The target is bacterial pyridoxine 5'-phosphate synthase.

Target sequence: MATLGVNIDHIANVRQARRTVEPDPVQFAFLAELGGADSITVHLREDRRHIQDRDIFLLKETIKTKLNLEMAATEEMLKISKKLLPDFVTLVPEKREEVTTEGGLNVKNNQRYLKDYVTSLKSSNIEVSAFIDPLSEQINSSAEIGFDFIELHTGKYSELKGQERYVELQKIIESTHYAFDLGLVVNAGHGLNYQNAEKIASINNINELNIGHSIVARALAVGLERAVSEMKALISTN

Starting minibinder sequence: VTEDEIEEFGSLALDLIDDYLDGDGDYDEDLVDLAVDMLFSLFLARYFDDDDFDEDEFRELMDFLRR

Predicted complex (target, then binder):
């Protein structure tokens, strides 16, 4: 049964739209945990457009679940991650040449740099995930350089309908099995919602789904605790 | 106003705010401010059983965001 990582970045988006102190993602993380979140995910961007340094350090001190820090593989983020010591780091693409056409990190074309980067993170007992397209070349490169996890990019699946969605689902299934056979722990995320997440959660050997936007939108109607518990129930039914 | 309508508003408003924080171009600060005000009002209504959000304003803002 898949576990649920709750991304609270969109709470920080609302706060930063007016550059105020509320809504506070640190307070909302507590509600997500009460709803059954297995981990809390935040993305600290170099430009700090939503999540701030204050948020990640307070989350580290206060949450009872695991902290997943999404970040670019940069010198600044390496230093921050070693000070923070999150349970996981998920490496996401840089703004420019490091992104694939589907939005994942290009591990294949950056293997030497990322290998050293991942080794440095792991030396601090931080487990490391790569946010990648569901393509064998990215999966192979991720296993080869020593990532502990991958997060398969589900964005294309989330946008497609009908037969095209079915085809993309089969690609994600095949990628999951391939990565699992290479020894990777396989997560999935991006664009997952209450209508599309169950099919991804039901894939054999999927470990954790990372979901943000749809949960936060639902929380306006039912509260974050219930929005999280509804998603948790949905993805735990396989 | 139904839960489905509030959830849809949330989705559209969060997208607007994402675009605002991403963008260097022209953006409608008044629209962003209204969306943030409504999001905050909806959070207050949810957590305090407060019926203080303006349903007419919600529907006008929703119609605008759906475009």
């Amino acid at each position: 049964m898949a576990t649920l990582g709750v991304n609270i970045d969109h709470i920080a988006n609302v706060r930063q739209a007016r550059r105020t102190v509320e809504p506070d993602p640190v307070q909302f993380a507590f509600l997500a945990e009460l709803g059954g979140a297995d981990s809390i995910t935040v993305h600290l961007r170099e430009d700090r457009r939503h999540i701030q340094d204050r948020d990640i350090f307070l989350l580290k001190e206060t949450i009872k679940t695991k902290l997943n820090l999404e970040m670019a593989a940069t010198e600044e983020m390496l230093k921050i991650s070693k000070k923070l010591l999150p349970d996981f780091v998920t490496l996401v693409p840089e703004k420019r040449e490091e992104v694939t056409t589907e939005g994942g990190l290009n591990v294949k074309n950056n293997q030497r740099y990322l290998k050293d980067y991942v080794t440095s993170l792991k030396s601090s007992n931080i487990e490391v995930s790569a946010f990648i397209d569901p393509l064998s070349e990215q999966i192979n490169s991720s296993a080869e350089i020593g990532f502990d996890f991958i997060e398969l990019h589900t964005g294309k699946y989330s946008e497609l309908k009908g037969q095209e969605r079915y085809v993309e689902l089969q690609k994600i299934i095949e990628s999951t099995h391939y990565a699992f056979d290479l020894g990777l722990v396989v997560n999935a995320g991006h664009g997952l919602n209450y209508q599309n997440a169950e099919k991804i959660a039901s894939i054999n050997n999927i470990n954790e789904l990372n979901i943000g936007h749809s949960i936060v939108a639902r929380a306006l109607a039912v509260g974050l605790e219930r929005a999280v518990s509804e998603m948790k129930a949905l993805i735990s039914t396989n | 106003v139904t839960e489905d309508e509030i959830e849809e508003f949330g989705s559209l408003a969060l997208d607007l705010i994402d675009d605002y924080l991403d963008g260097d171009g022209d953006y409608d600060e008044d629209l962003v401010d209204l969306a943030v005000d409504m999001l905050f009002s909806l959070f207050l209504a949810r957590y305090f059983d407060d019926d203080d959000f303006d349903e007419d304003e919600f529907r006008e803002l929703m119609d605008f965001l759906r475009r």

Every structure and outcome here is a computer prediction, and none comes from an experiment.

Is any binding benefit predicted from the binder changes D18S, Y20W and D33Y? No benefit, and no harm. In helix 1, the short serine gives up D18's hydrogen bonds to target H10 and N13, while the tryptophan settles against target A17. In helix 2, Y33 loses a backbone hydrogen bond to target R18. Gains and losses may cancel, and the starting design remains the parent sequence.

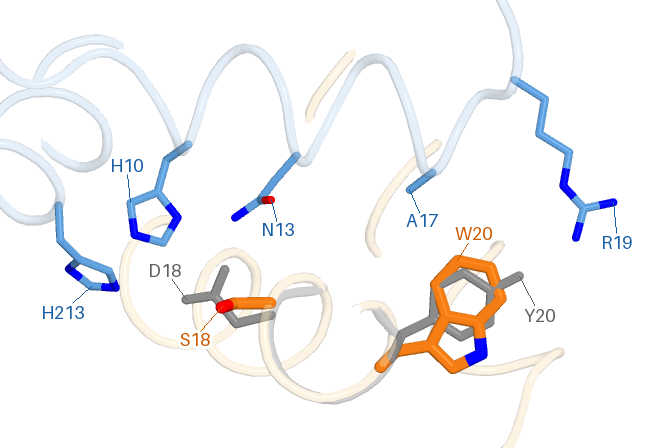
D18S and Y20W near target H10, N13 and A17, with old side chains gray, new ones orange and target residues blue. The close-ups each come from a single predicted structure, whose polar contacts are dashed; some don't hold up in repeat predictions, and the text doesn't count them.

Is the R46K variant a weaker or stronger partner for the target? Neither, by prediction, so the parent sequence stays. This helix 2 residue still lies against target V222 and G223, and its hydrogen bond moves from the backbone of V222 to that of A221. One long, positive side chain seems able to replace another.

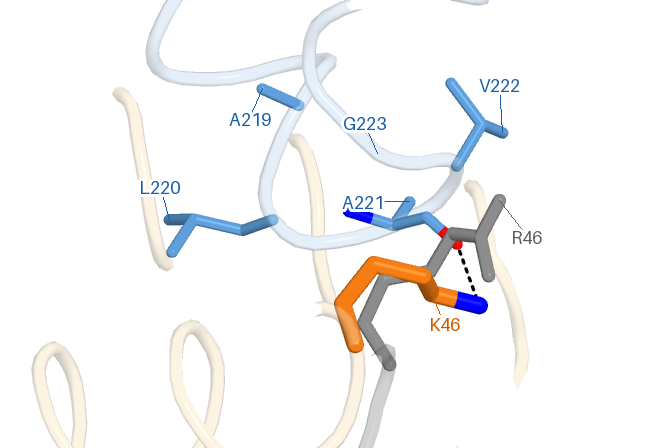
R46K beside target A221, V222 and G223.

Is the I17L variant expected to bind less well than the parent sequence? No, comparable binding is predicted. Leucine keeps this helix 1 position's contact with target N13 and adds V14 and A17, but binder Y47 loses its hold on target F28 and L224. The change is not kept.

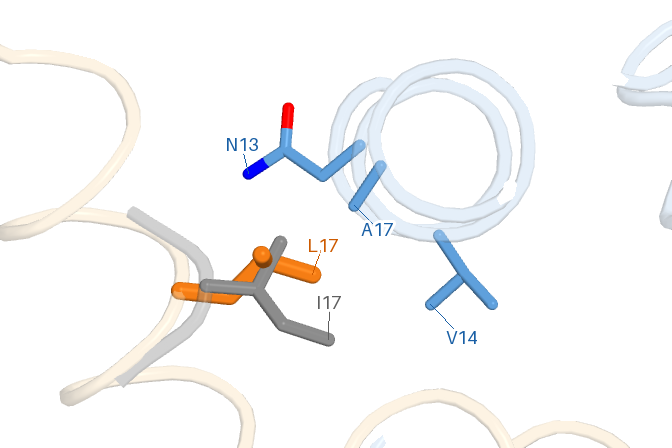
I17L with target N13, V14 and A17.

Is there any binding penalty from L21Q? Yes, a penalty is predicted, and the change is dropped. In helix 1, leucine rests against target N13 and Q16, whereas glutamine hydrogen-bonds to N13. Those bonds probably fail to repay the lost packing, since a polar group must shed water to form them.

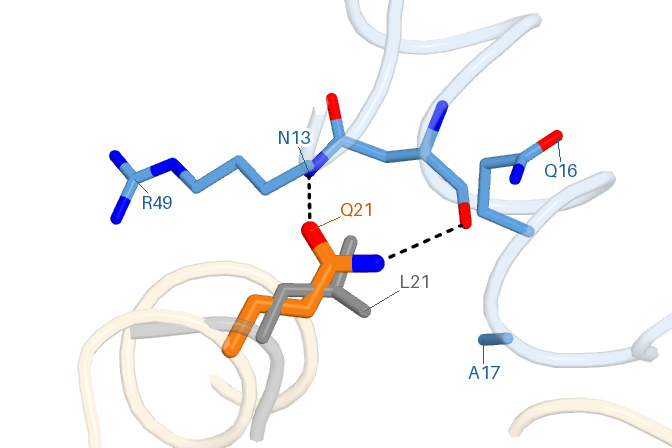
L21Q beside target N13 and Q16.

Is the L42F variant a stronger binder? No, it is predicted to bind about as well. The ring, on helix 2, lies against target L220, which leucine only grazed. Meanwhile binder D18 and Y47 lose contact with target H10 and F28, respectively. The parent sequence stands.

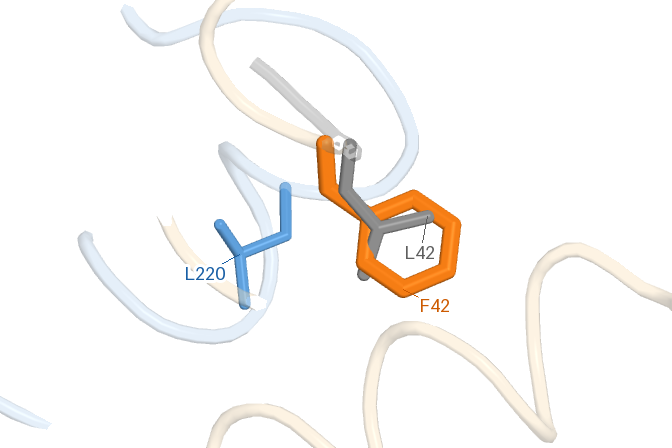
L42F next to target L220.

How do E7N, Y20H and R46E together change affinity? They are predicted to lower it sharply, and none is kept. Binder N7, in helix 1, trades a salt bridge with target R218 for a hydrogen bond to its backbone. Neither H20 nor E46 holds a steady contact, and the negative glutamate cannot donate arginine's hydrogen bond to the target V222 backbone. The trial does not show which loss matters most.

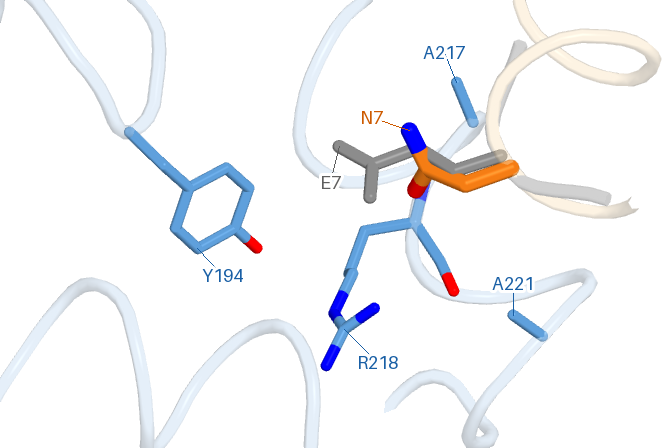
E7N near target A217, R218 and A221.

Does L14Y bring any binding benefit? None, as it is a predicted liability and is discarded. In helix 1, leucine nestles among target H10, H213, V216 and A217. Tyrosine loses H213, reaches V14 and L220, and hydrogen-bonds to the V216 backbone. Despite the wider contact, its hydroxyl may suit this largely nonpolar site poorly.

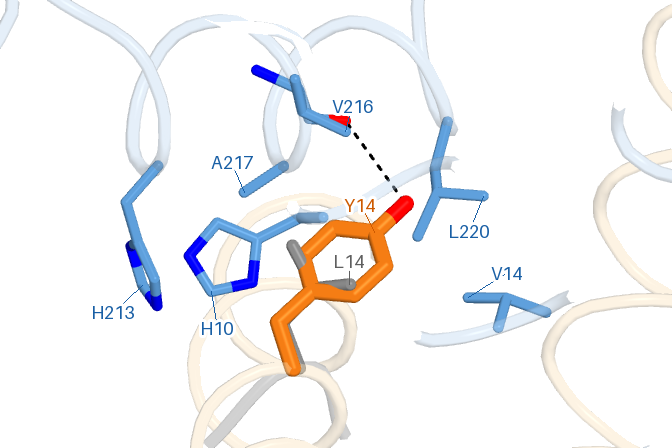
L14Y among target H10, V14, H213, V216, A217 and L220.

Is the variant with D15E, V36F and L39F a weaker or stronger partner? Much weaker, the prediction indicates, so the parent sequence stays. The longer E15 loses aspartate's hydrogen bond to target H213. In helix 2, F36 adds target V14 to its R18 contact, while F39 touches V14 and L220 as leucine did. The rings may crowd each other around V14, though no change is tested alone.

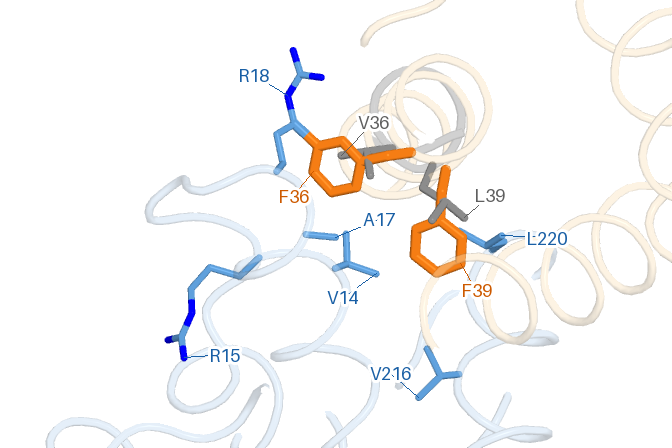
V36F and L39F near target V14, R18 and L220.

Is the L14R variant expected to bind less well? Yes, far weaker binding is predicted, and leucine stays. The variant cannot be placed on the target with confidence, so its contacts are unknown. A plausible cause is the cost of burying a charge where leucine meets target V216 and A217.

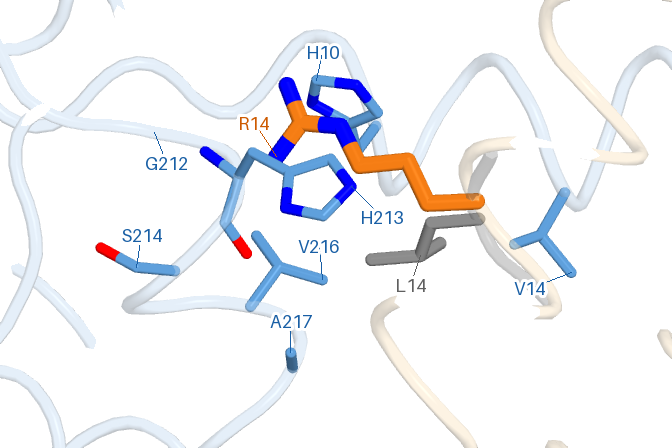
L14R laid onto the parent sequence's pose, near target H10, H213, V216 and A217.

Does L21V carry a binding penalty? Yes, a predicted one, so it is set aside. Valine leaves target N13 and Q16 and touches R49 instead, and binder E3 loses its salt bridge with target R218. As glutamine also fares poorly, this position seems to need leucine's reach as well as its nonpolar character.

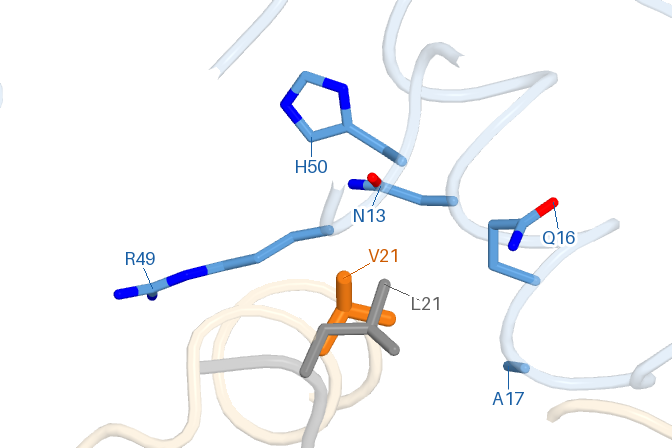
L21V with target N13, Q16 and R49.

Is the variant with E3R, L14F and R46L a stronger binder? No, its predicted binding is about the same, and it is not adopted. Binder R3 forfeits the salt bridge with target R218 and brings a like charge near R226. Binder F14 keeps leucine's contacts and adds target V14 and L220. Binder L46 rests on target L220 and G223 without a hydrogen bond. Extra nonpolar contact may offset the polar losses.

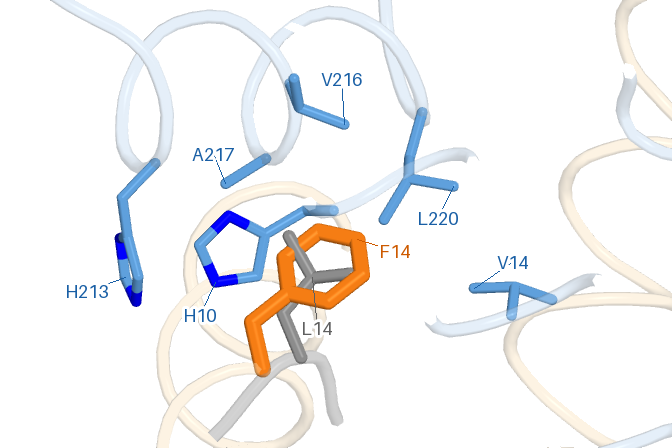
L14F amid target H10, V14, H213, V216, A217 and L220.

What do V36R, L42R and F43Y do to affinity? They are expected to lower it greatly, and the parent sequence stands. The new helix 2 arginines hydrogen-bond to the backbones of target A17 and L220, and Y43 adds V14 and V216 to phenylalanine's contacts with target I11, F28 and L220. These gains do not explain the result. Positive charge near target R18 or polar groups on a nonpolar patch could be responsible.

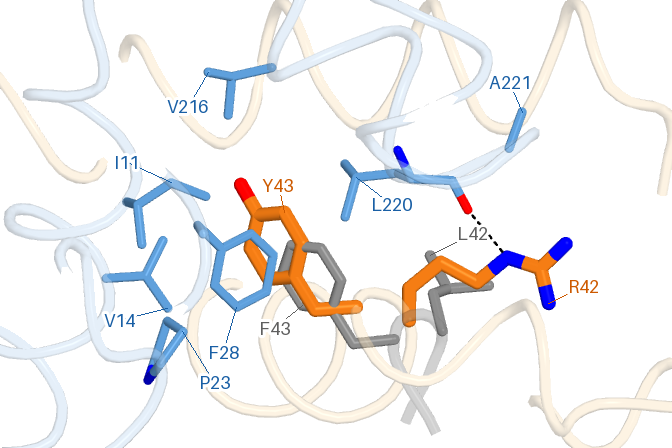
F43Y and L42R near target I11, F28, V216 and L220.

Is there any binding benefit from L14F alone? Neither benefit nor harm is predicted, so leucine remains. The ring keeps target H10, H213, V216 and A217 and adds V14, although binder E3, I17 and L39 lose interactions. Since phenylalanine is tolerated, tyrosine's trouble likely lies in its hydroxyl.

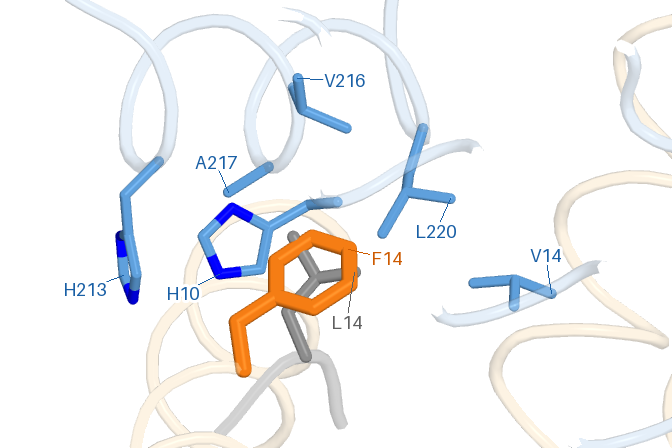
L14F with target H10, V14, H213, V216 and A217.

Is the V36A variant a weaker or stronger partner? Stronger, by prediction, and it becomes the parent sequence. Alanine touches target R18 as valine did. Binder I17 gains target A17, F43 gains V216, and D33 forms a salt bridge with R19, while contacts with target H10, H213 and L224 lapse. The smaller side chain may let helix 2 seat more snugly.

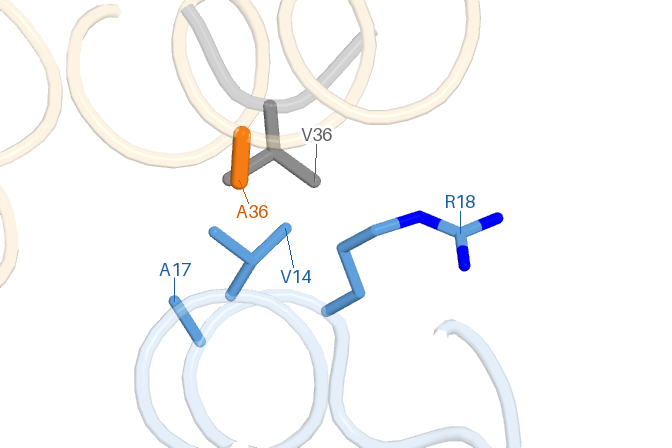
V36A beside target V14, A17 and R18.

Are F40Y, R46A and Y47T expected to weaken binding relative to this new parent sequence? No, better binding is predicted, and all are kept. In helix 2, Y40 retains phenylalanine's packing on target R18, E22 and P23 and adds a hydrogen bond to E22. Binder A46 gives up a hydrogen bond to the target L220 backbone but still touches A221 and V222. Binder T47 keeps target L31, leaves F28 and hydrogen-bonds to the L224 backbone, while binder F48 comes to rest on target Q27 and F28. Smaller side chains may make room for this arrangement, but the credit cannot be divided.

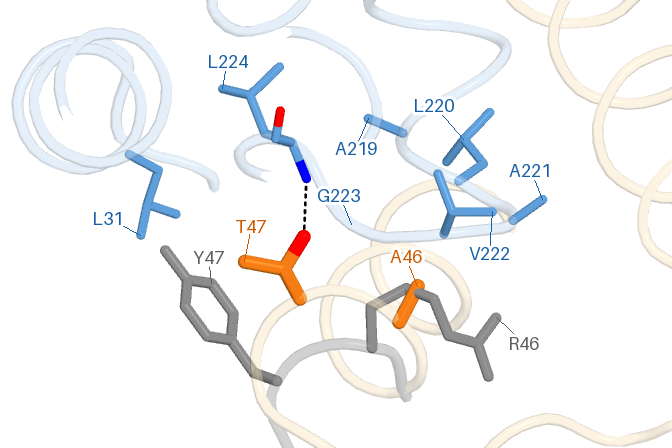
R46A and Y47T near target L31, A221, V222 and L224.

The best design overall carries V36A, F40Y, R46A and Y47T, and is predicted to bind far better than the starting design, with a confidently modelled interface.

Final sequence: VTEDEIEEFGSLALDLIDDYLDGDGDYDEDLVDLAADMLYSLFLAATFDDDDFDEDEFRELMDFLRR

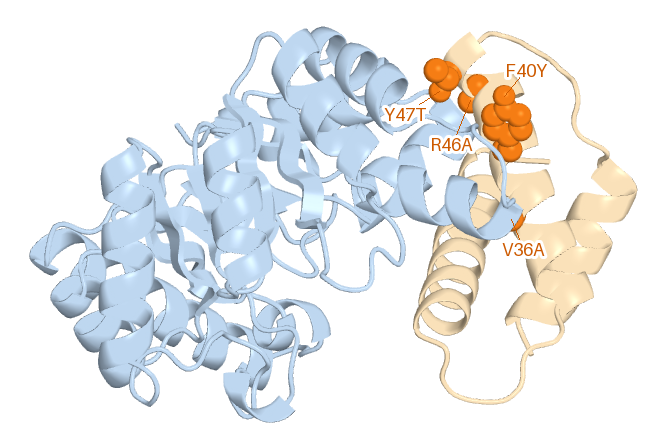
The whole final complex, with the target pale blue, the binder pale orange and side chains that differ from the start as orange spheres.

For this target, the predictions favor a nonpolar core with acidic residues around it. Binder position 14 takes leucine or phenylalanine against target H10, V216 and A217, and position 21 prefers leucine against N13 and Q16. Binder L39, F43 and F48 cover the patch formed by target I11, V14, F28, L31 and L220. Around this core, binder E3 and E7 pair with target R218, D22 with R49, D33 with R19 and D37 with R18, though not every pairing is shown to be needed.

In helix 2, the predictions favor alanine at position 36 and, as a set, tyrosine at 40 with small residues at 46 and 47. They argue against tyrosine or arginine at 14, against glutamine or valine at 21 and, less certainly, against extra bulk or positive charge around 36 to 43. Added contacts alone are a poor guide to predicted binding.